# Mutational exploration of a nanobody against a YdhG-like protein

The target was a bacterial YdhG-like domain-containing protein.

Target sequence: MSETNQCESLEAYFNAQPEKTKQALLKLKECNLEVIPNTTELFNYNIPAYTLVEEGKREQQIMIAGYENHVGFYPNSTTIEKFKTELNGNKTGKGTVQFPLDKPLPKELIIKMIKFRLELLNTTKT

Starting nanobody, numbered sequentially along the chain: QVQLVETGGGLVQPGGSLRLSCTASGFTVSTYPMTWYRQAPGKQRELVAVIWVRLNEINYTDSVRGRFTISRDNTKNMVYLQMNSLKPEDTAVYYCNVLTRKSWGQGTQVTVSS

The predicted pose of the binder on its target:
């Protein structure tokens, strides 16, 4: 996908969401922007992605996704393991967590997870 | 073009203090998460401190917490690292950067020696 198509694909993706899902997804996007103002927003694997380092590839990105009854947050498996106790009330996978739409997004936890991922990536040798 | 120039390093006795300065040009330090890193000989470059933009929050690596203070002066477009109670283990080249950026300046040498 070219960078020019990214903007149109992202706009279409958000606008195609059910209204409740769209609002939750926009709040989840805002959490990423609050932590990483200079992130690049991309459309990878047909969902929005946010770079954690300059020109970061797949493993150096956080992804988010909208579904009928939840939003998905993809901060990487190490982050999910780190916050396992705090996430015990949520459905998780290896690198994923679901946040149901019938509850407020845990903004402070999500921000901590993003910061953790960033700090981890930026302590390793380039 | 983005440039970051680190100054203020030197030789200091254990228990002493130094203040490092980072002069930024080509961007505004208040709009990005700014960092200090250090690299001791033969070791990986490690994150020392970060000052976040939108959350007004500061994080430190455990070995410097309580001894080092990161701050910024938006009027001068500068970032600082105040280093107190210095230890031989703090001996390193110190670098300033934007958190997500991959390019590095020359850094400034800090040597803590008895």
């Amino acid at each position: 996908m070219s960078e020019t198509n990214q903007c149109e694909s992202l706009e279409a993706y958000f606008n195609a969401q059910p209204e409740k899902t769209k609002q939750a997804l926009l709040k989840l996007k805002e959490c990423n922007l609050e932590v990483i103002p200079n992130t690049t927003e991309l459309f990878n694997y047909n969902i929005p992605a946010y770079t954690l380092v300059e020109e970061g590839k797949r493993e150096q990105q956080i992804m988010i996704a909208g579904y009928e009854n939840h939003v998905g947050f993809y901060p990487n498996s190490t982050t999910i393991e780190k916050f396992k106790t705090e996430l015990n009330g949520n459905k998780t996978g290896k690198g994923t967590v679901q946040f149901p739409l019938d509850k407020p997004l845990p903004k402070e936890l999500i921000i901590k997870m993003i910061k953790f991922r960033l700090e981890l990536l930026n302590t390793t040798k380039t | 073009q983005v440039q970051l120039v680190e100054t203020g390093g030197g030789l200091v006795q254990p228990g002493g203090s130094l203040r490092l300065s980072c002069t930024a040009s080509g961007f505004t330090v208040s709009t990005y998460p700014m960092t200090w890193y250090r690299q001791a000989p033969g070791k990986q470059r490690e994150l020392v401190a970060v000052i976040w933009v939108r959350l007004n929050e500061i994080n430190y690596t455990d070995s410097v917490r309580g001894r080092f203070t990161i701050s910024r002066d938006n009027t001068k477009n500068m970032v600082y690292l105040q280093m107190n109670s210095l230890k031989p283990e703090d001996t390193a080249v110190y670098y300033c950067n934007v958190l997500t950026r991959k390019s590095w300046g020359q850094g400034t040498q800090v040597t803590v020696s008895s």

All structures and binding effects were computed rather than measured, and may be mistaken.

## CDR2 and CDR3

The first design combined E57N in CDR2 with L99R in CDR3. E57 had formed a salt bridge with target K115, and L99 had rested against target L118 and N122. Once both mutations were made, the predicted interaction was undermined, and the starting sequence remained the current lead. No reliable pose emerged. Removing a charge pair and placing a charge beside a leucine could each have been costly.

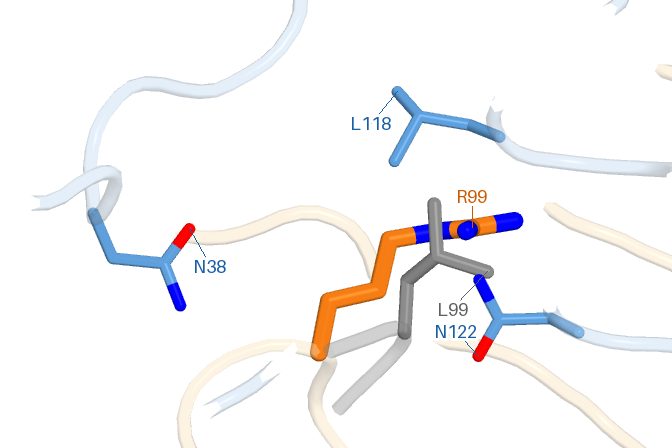
Binder L99R, laid onto the earlier pose near target N38, L118 and N122, with the old side chain gray, the new one orange and target residues blue. Each close-up shows one of several predicted models, with close polar atoms joined by dashes; the description keeps to bonds found in a majority of the models.

R101K and K102N altered CDR3, where R101 had grazed target E54, and K102 had contacted target V53 and hydrogen-bonded through its backbone to E54. Together they appeared to favor predicted binding, and both were carried forward. In a shifted pose, K101 formed a salt bridge with target E54, while N102 only brushed target N122 and K125. The new charge pair may have helped, although hydrogen bonds elsewhere were also rearranged.

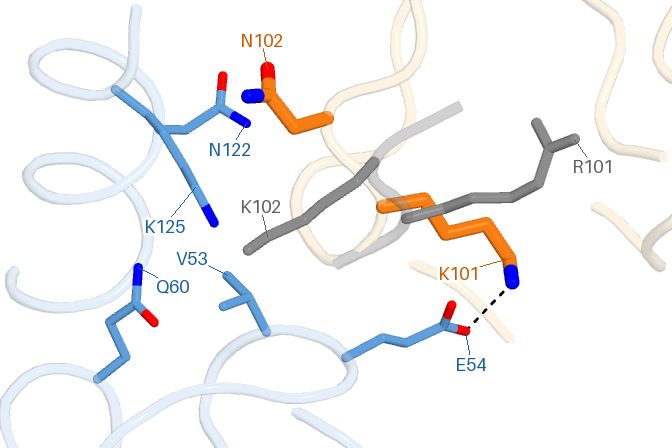
Binder K102N and R101K with target V53, E54, Q60, N122 and K125.

V53I and L99V changed the binder residues lying against target P37 and against target L118 and N122, respectively. In this binder, the pair reduced predicted binding and was discarded. The complex could not be placed with confidence, but since both mutations conserved hydrophobicity, shape may have been the difficulty.

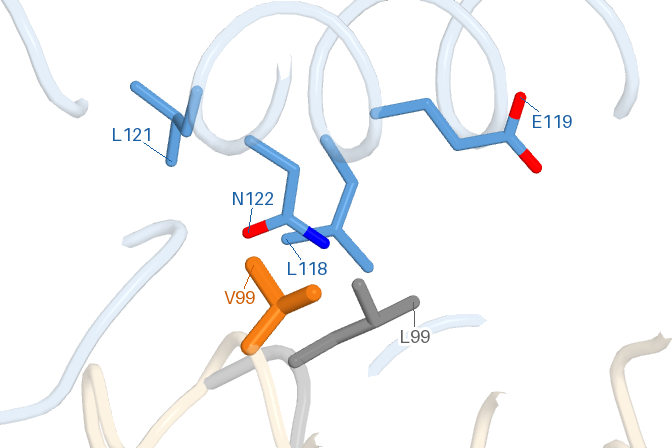
Binder L99V with target L118, E119, L121 and N122.

V53I, at the contact with target P37, was next paired with K101N, which replaced the partner of target E54. The variant was predicted to be a far worse binder than the current lead. No dependable pose was obtained. Asparagine could not have kept the salt bridge, although the bulkier isoleucine may have shared responsibility.

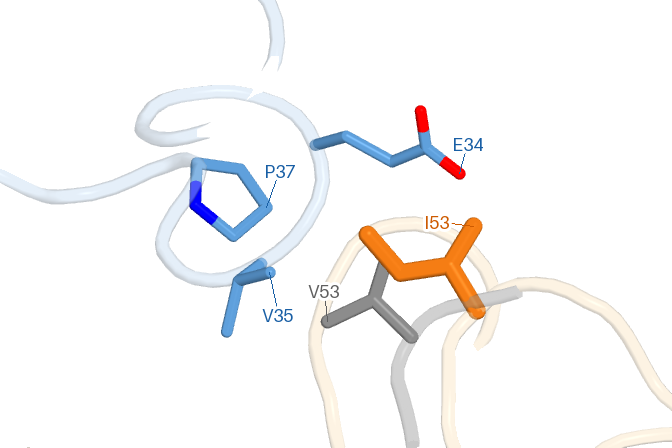
Binder V53I with target E34, V35 and P37.

## The three loops at the target's N38 and L118

Y32F and L99E were introduced where Y32 of CDR1 had lain against target N38, and L99 against target L118 and N122. The computed outcome was a steep decline, without a trustworthy pose. A carboxylate would plausibly be unwelcome beside target L118 and the acidic E119, but loss of the tyrosine hydroxyl could not be excluded as a cause.

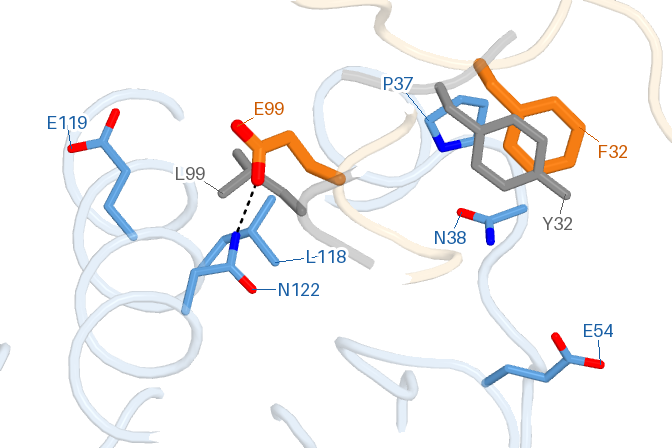
Binder L99E and Y32F with target P37, N38, E54, L118, E119 and N122.

The next design carried W52Y and T100H. W52 had covered target V35, K115, L118 and E119, while T100 had touched target I36 and L118 and paired with the backbone of E54. With these mutations, the modelled interaction was greatly strengthened, and the design became the current lead. Y52 retained target V35 and K115 and hydrogen-bonded to E119. H100 kept the backbone pairing, nestled among target I36, T39, L52, V53 and E54, and hydrogen-bonded to T51. Fuller occupation of this pocket and the new polar bonds probably helped, though neither mutation was isolated.

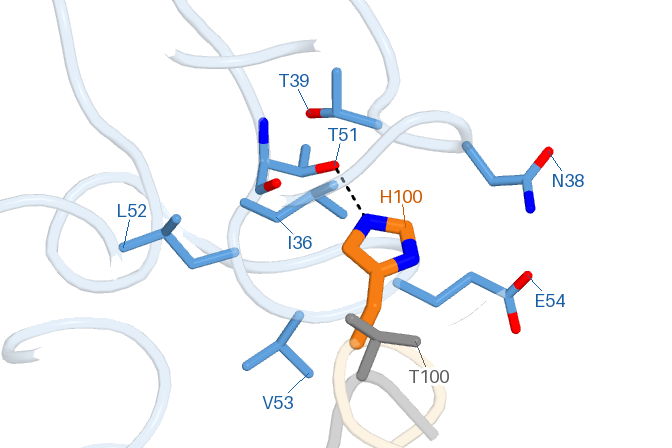
Binder T100H with target I36, N38, T39, T51, L52, V53 and E54.

T31D and L99Y followed, at a backbone hydrogen bond to target N38 and at the contact with target L118 and N122. Taken together, they appeared strongly to disfavor predicted binding and were dropped. The pose moved, D31 merely skimmed target P37, and Y99 engaged L118 but not N122. Binder R54 also lost its packing against target E34, suggesting a disturbance across the interface.

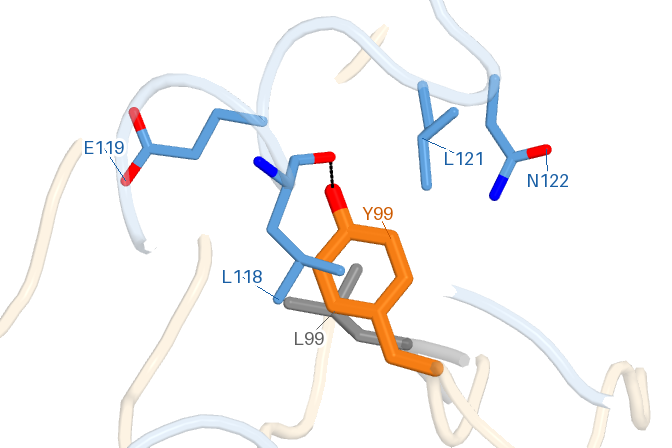
Binder L99Y with target L118, E119, L121 and N122.

L99Y, again at target L118 and N122, was then combined with Y32K, which replaced the ring lying on target N38. This pair sharply reduced computed binding. K32 scarcely reached target N38, and Y99 kept only L118. A flexible lysine was probably a poor substitute for a flat aromatic surface.

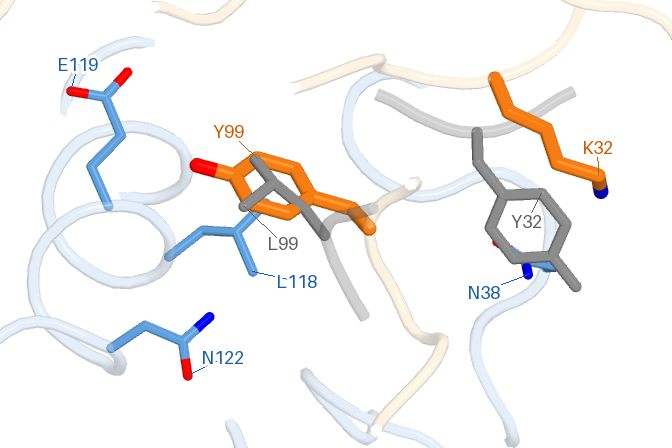
Binder L99Y and Y32K with target N38, L118, E119 and N122.

## CDR3 and the pocket around target L52

L99Y was also examined with H100I, replacing both the leucine on target L118 and N122 and the histidine bonded to target T51. The variant was expected to bind less well than the current lead. Y99 spanned target L118, E119 and N122. I100 retained the backbone pairing with target E54 but lost T39, T51 and V53, which may have mattered in this setting.

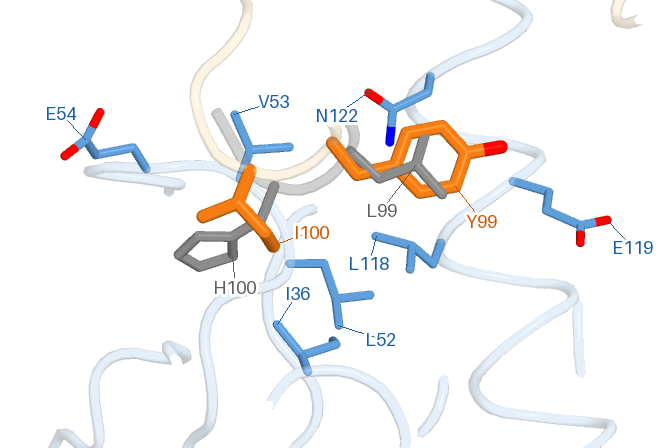
Binder H100I and L99Y with target I36, L52, V53, E54, L118, E119 and N122.

Another design joined H100I, in the same pocket, to V98Y, whose valine had only just reached target N122. The predicted result was a large decline. Y98 found no stable partner, and I100 lay against target N38 and V53, away from I36 and L52. The added bulk may have displaced the loop from the pocket.

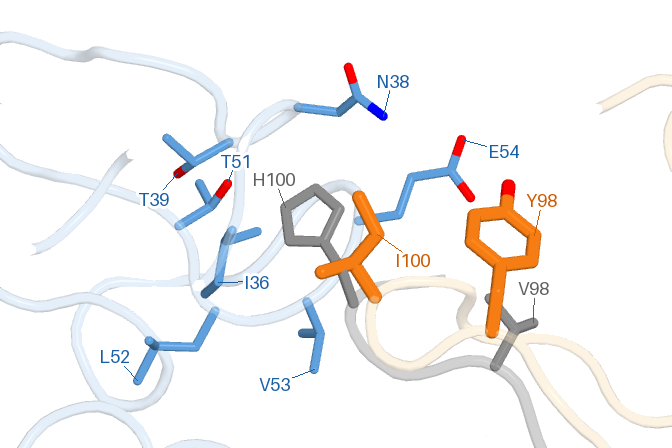
Binder H100I and V98Y with target I36, N38, T39, T51, L52, V53 and E54.

## CDR1 and CDR2 with neighboring CDR3 positions

T31D and V98Y were brought together, altering the residue whose backbone bonded to target N38 and the one grazing target N122. Once they were made, the modelled interaction was weakened. Both new residues touched the target only faintly, and in the shifted pose binder L99 left target N122. The loss of the bond to N38, seen in both D31 designs, may have contributed.

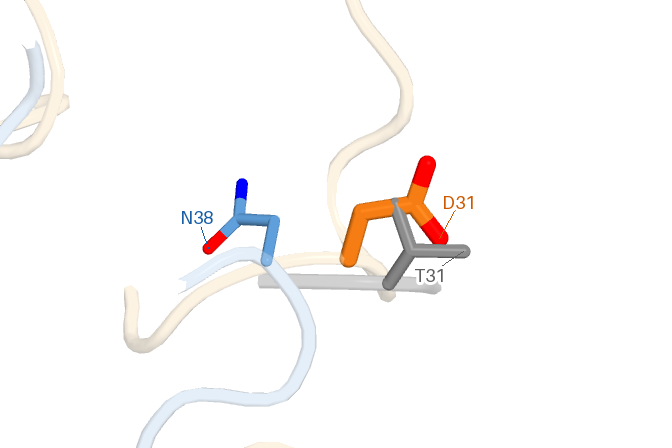
Binder T31D with target N38.

T31S and Y52F were conservative mutations at the backbone bond to target N38 and at the tyrosine touching target V35 and K115 and bonding to E119. Jointly, they appeared highly unfavorable to predicted binding. S31 preserved its bond, whereas F52 contacted target V35, K115 and E119 without hydrogen bonding. The missing hydroxyl was one possible cause, but binder L99 also lost target N122.

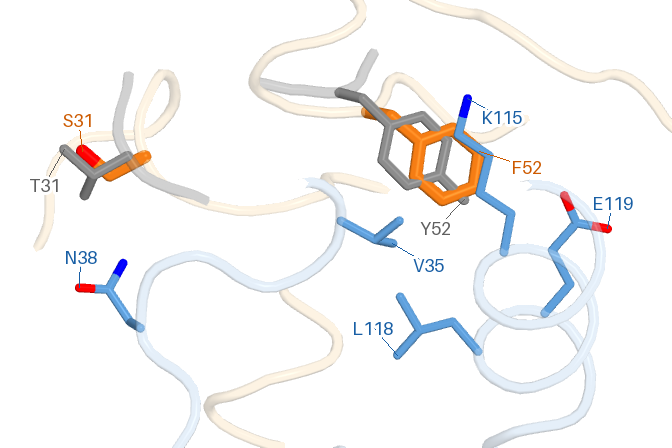
Binder Y52F and T31S with target V35, N38, K115, L118 and E119.

R54L and L99F replaced the arginine salt-bridged to target E34 and the leucine on target L118 and N122. In this binder, they greatly reduced predicted binding. No credible pose resulted, so a cost from removing the charge beside target E34 remained conjecture.

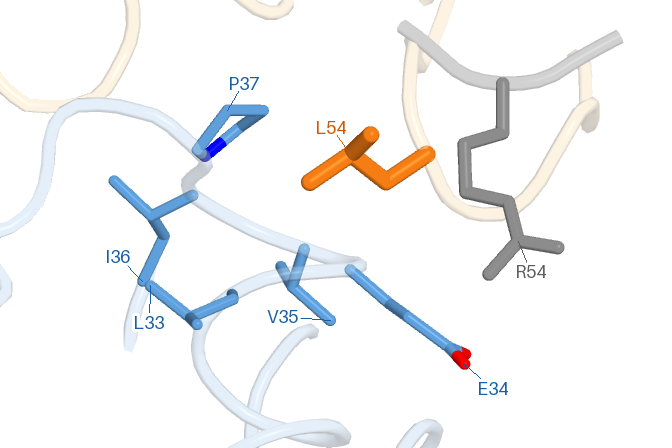
Binder R54L, laid onto the earlier pose, with target L33, E34, V35, I36 and P37.

Y32N was paired with Y52W, changing the tyrosine on target N38 and the one at target V35, K115 and E119. The variant was computed to be a much poorer binder than the current lead. N32 hydrogen-bonded to target N38, and W52 regained L118 but made no hydrogen bond to E119. Binder H100 lost a bond to target T51 and its contact with L52, so the damage may have extended into the pocket.

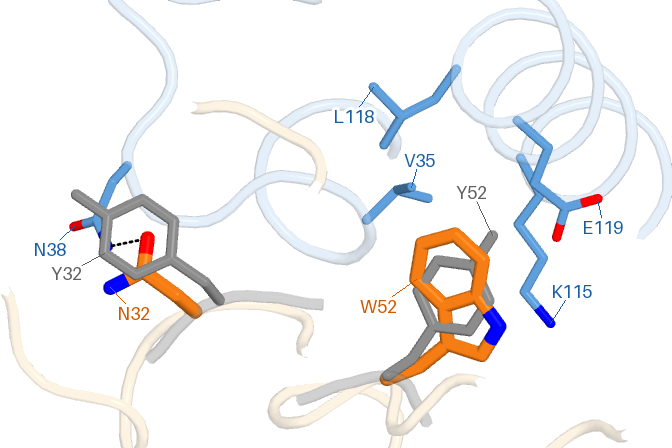
Binder Y52W and Y32N with target V35, N38, K115, L118 and E119.

Y52W was then made with L99Y, at the bond to target E119 and the contact with target L118 and N122. The predicted outcome was essentially no change, and the current lead was retained. W52 covered target V35, K115 and L118, while Y99 held both L118 and N122. The tyrosine's bond to E119 thus seemed dispensable here, and suspicion in the preceding design shifted toward Y32N.

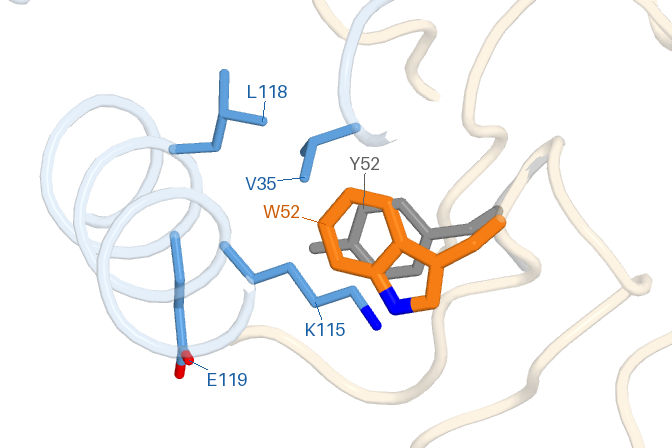
Binder Y52W with target V35, K115, L118 and E119.

## CDR3 beside target E54

H100I and K101R replaced the pocket histidine bonded to target T51 and the lysine salt-bridged to target E54. With both in place, the predicted interaction was strengthened, and this design became the current lead. The pose shifted. I100 packed against target I36, N38, L52 and V53, and its backbone bonded to E54 and K125, whereas R101 made only glancing contacts. Framework residues Y37 and Q44 gained contacts with target K125 and T124. Because H100I had fared worse with other partners, the gain probably depended on the combination and its altered pose.

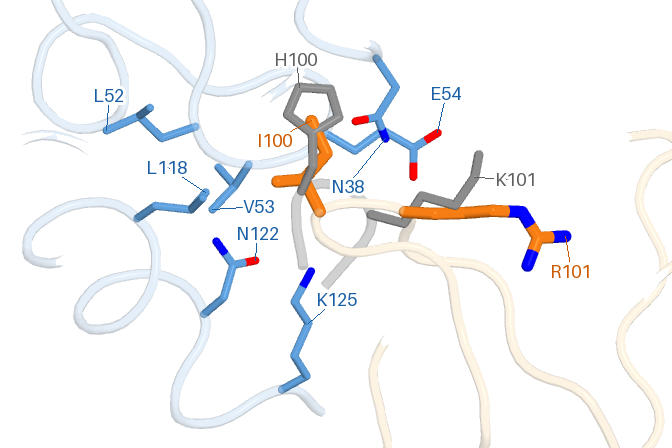
Binder H100I and K101R with target N38, L52, V53, E54, L118, N122 and K125.

## The resulting interface

This last design was the best overall, with a confidently modelled interface and far better predicted binding than the start. It differed by W52Y, T100I and K102N, position 101 having returned to arginine.

Final sequence: QVQLVETGGGLVQPGGSLRLSCTASGFTVSTYPMTWYRQAPGKQRELVAVIYVRLNEINYTDSVRGRFTISRDNTKNMVYLQMNSLKPEDTAVYYCNVLIRNSWGQGTQVTVSS

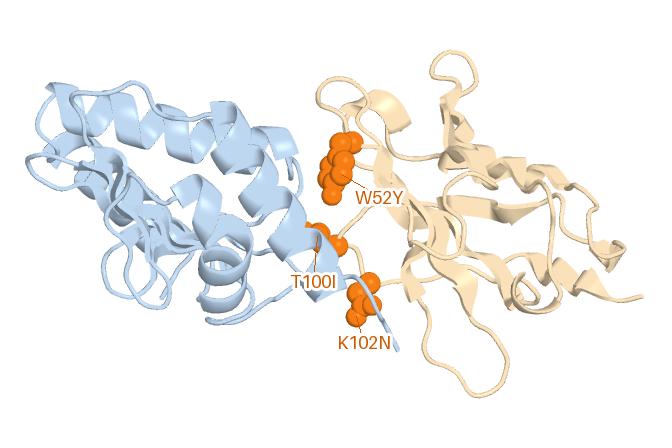
The final complex, with the target pale blue, the binder pale orange and side chains differing from the start as orange spheres.

As mutations were always paired, preferences at single positions remained inferences. The predictions favored histidine or, in a suitable context, isoleucine at binder position 100, filling the pocket by target I36, L52 and V53 while pairing with the backbone of E54. Position 52 suited tyrosine, or sometimes tryptophan, against target V35, K115 and E119. Leucine was the safest choice at position 99 against target L118 and N122, with tyrosine tolerated only alongside W52, and Y32 was best retained against target N38.

Around this core, the models favored complementary charges, with binder R54 facing target E34 and E108 and binder E57 facing target K115, together with a basic residue at position 101. Framework Y37, R45 and L47 held the target's C-terminal residues. The predictions argued against charge at position 99, a bulky ring at 98, aspartate at 31, isoleucine at 53, and replacing Y32 or neutralizing those charged positions.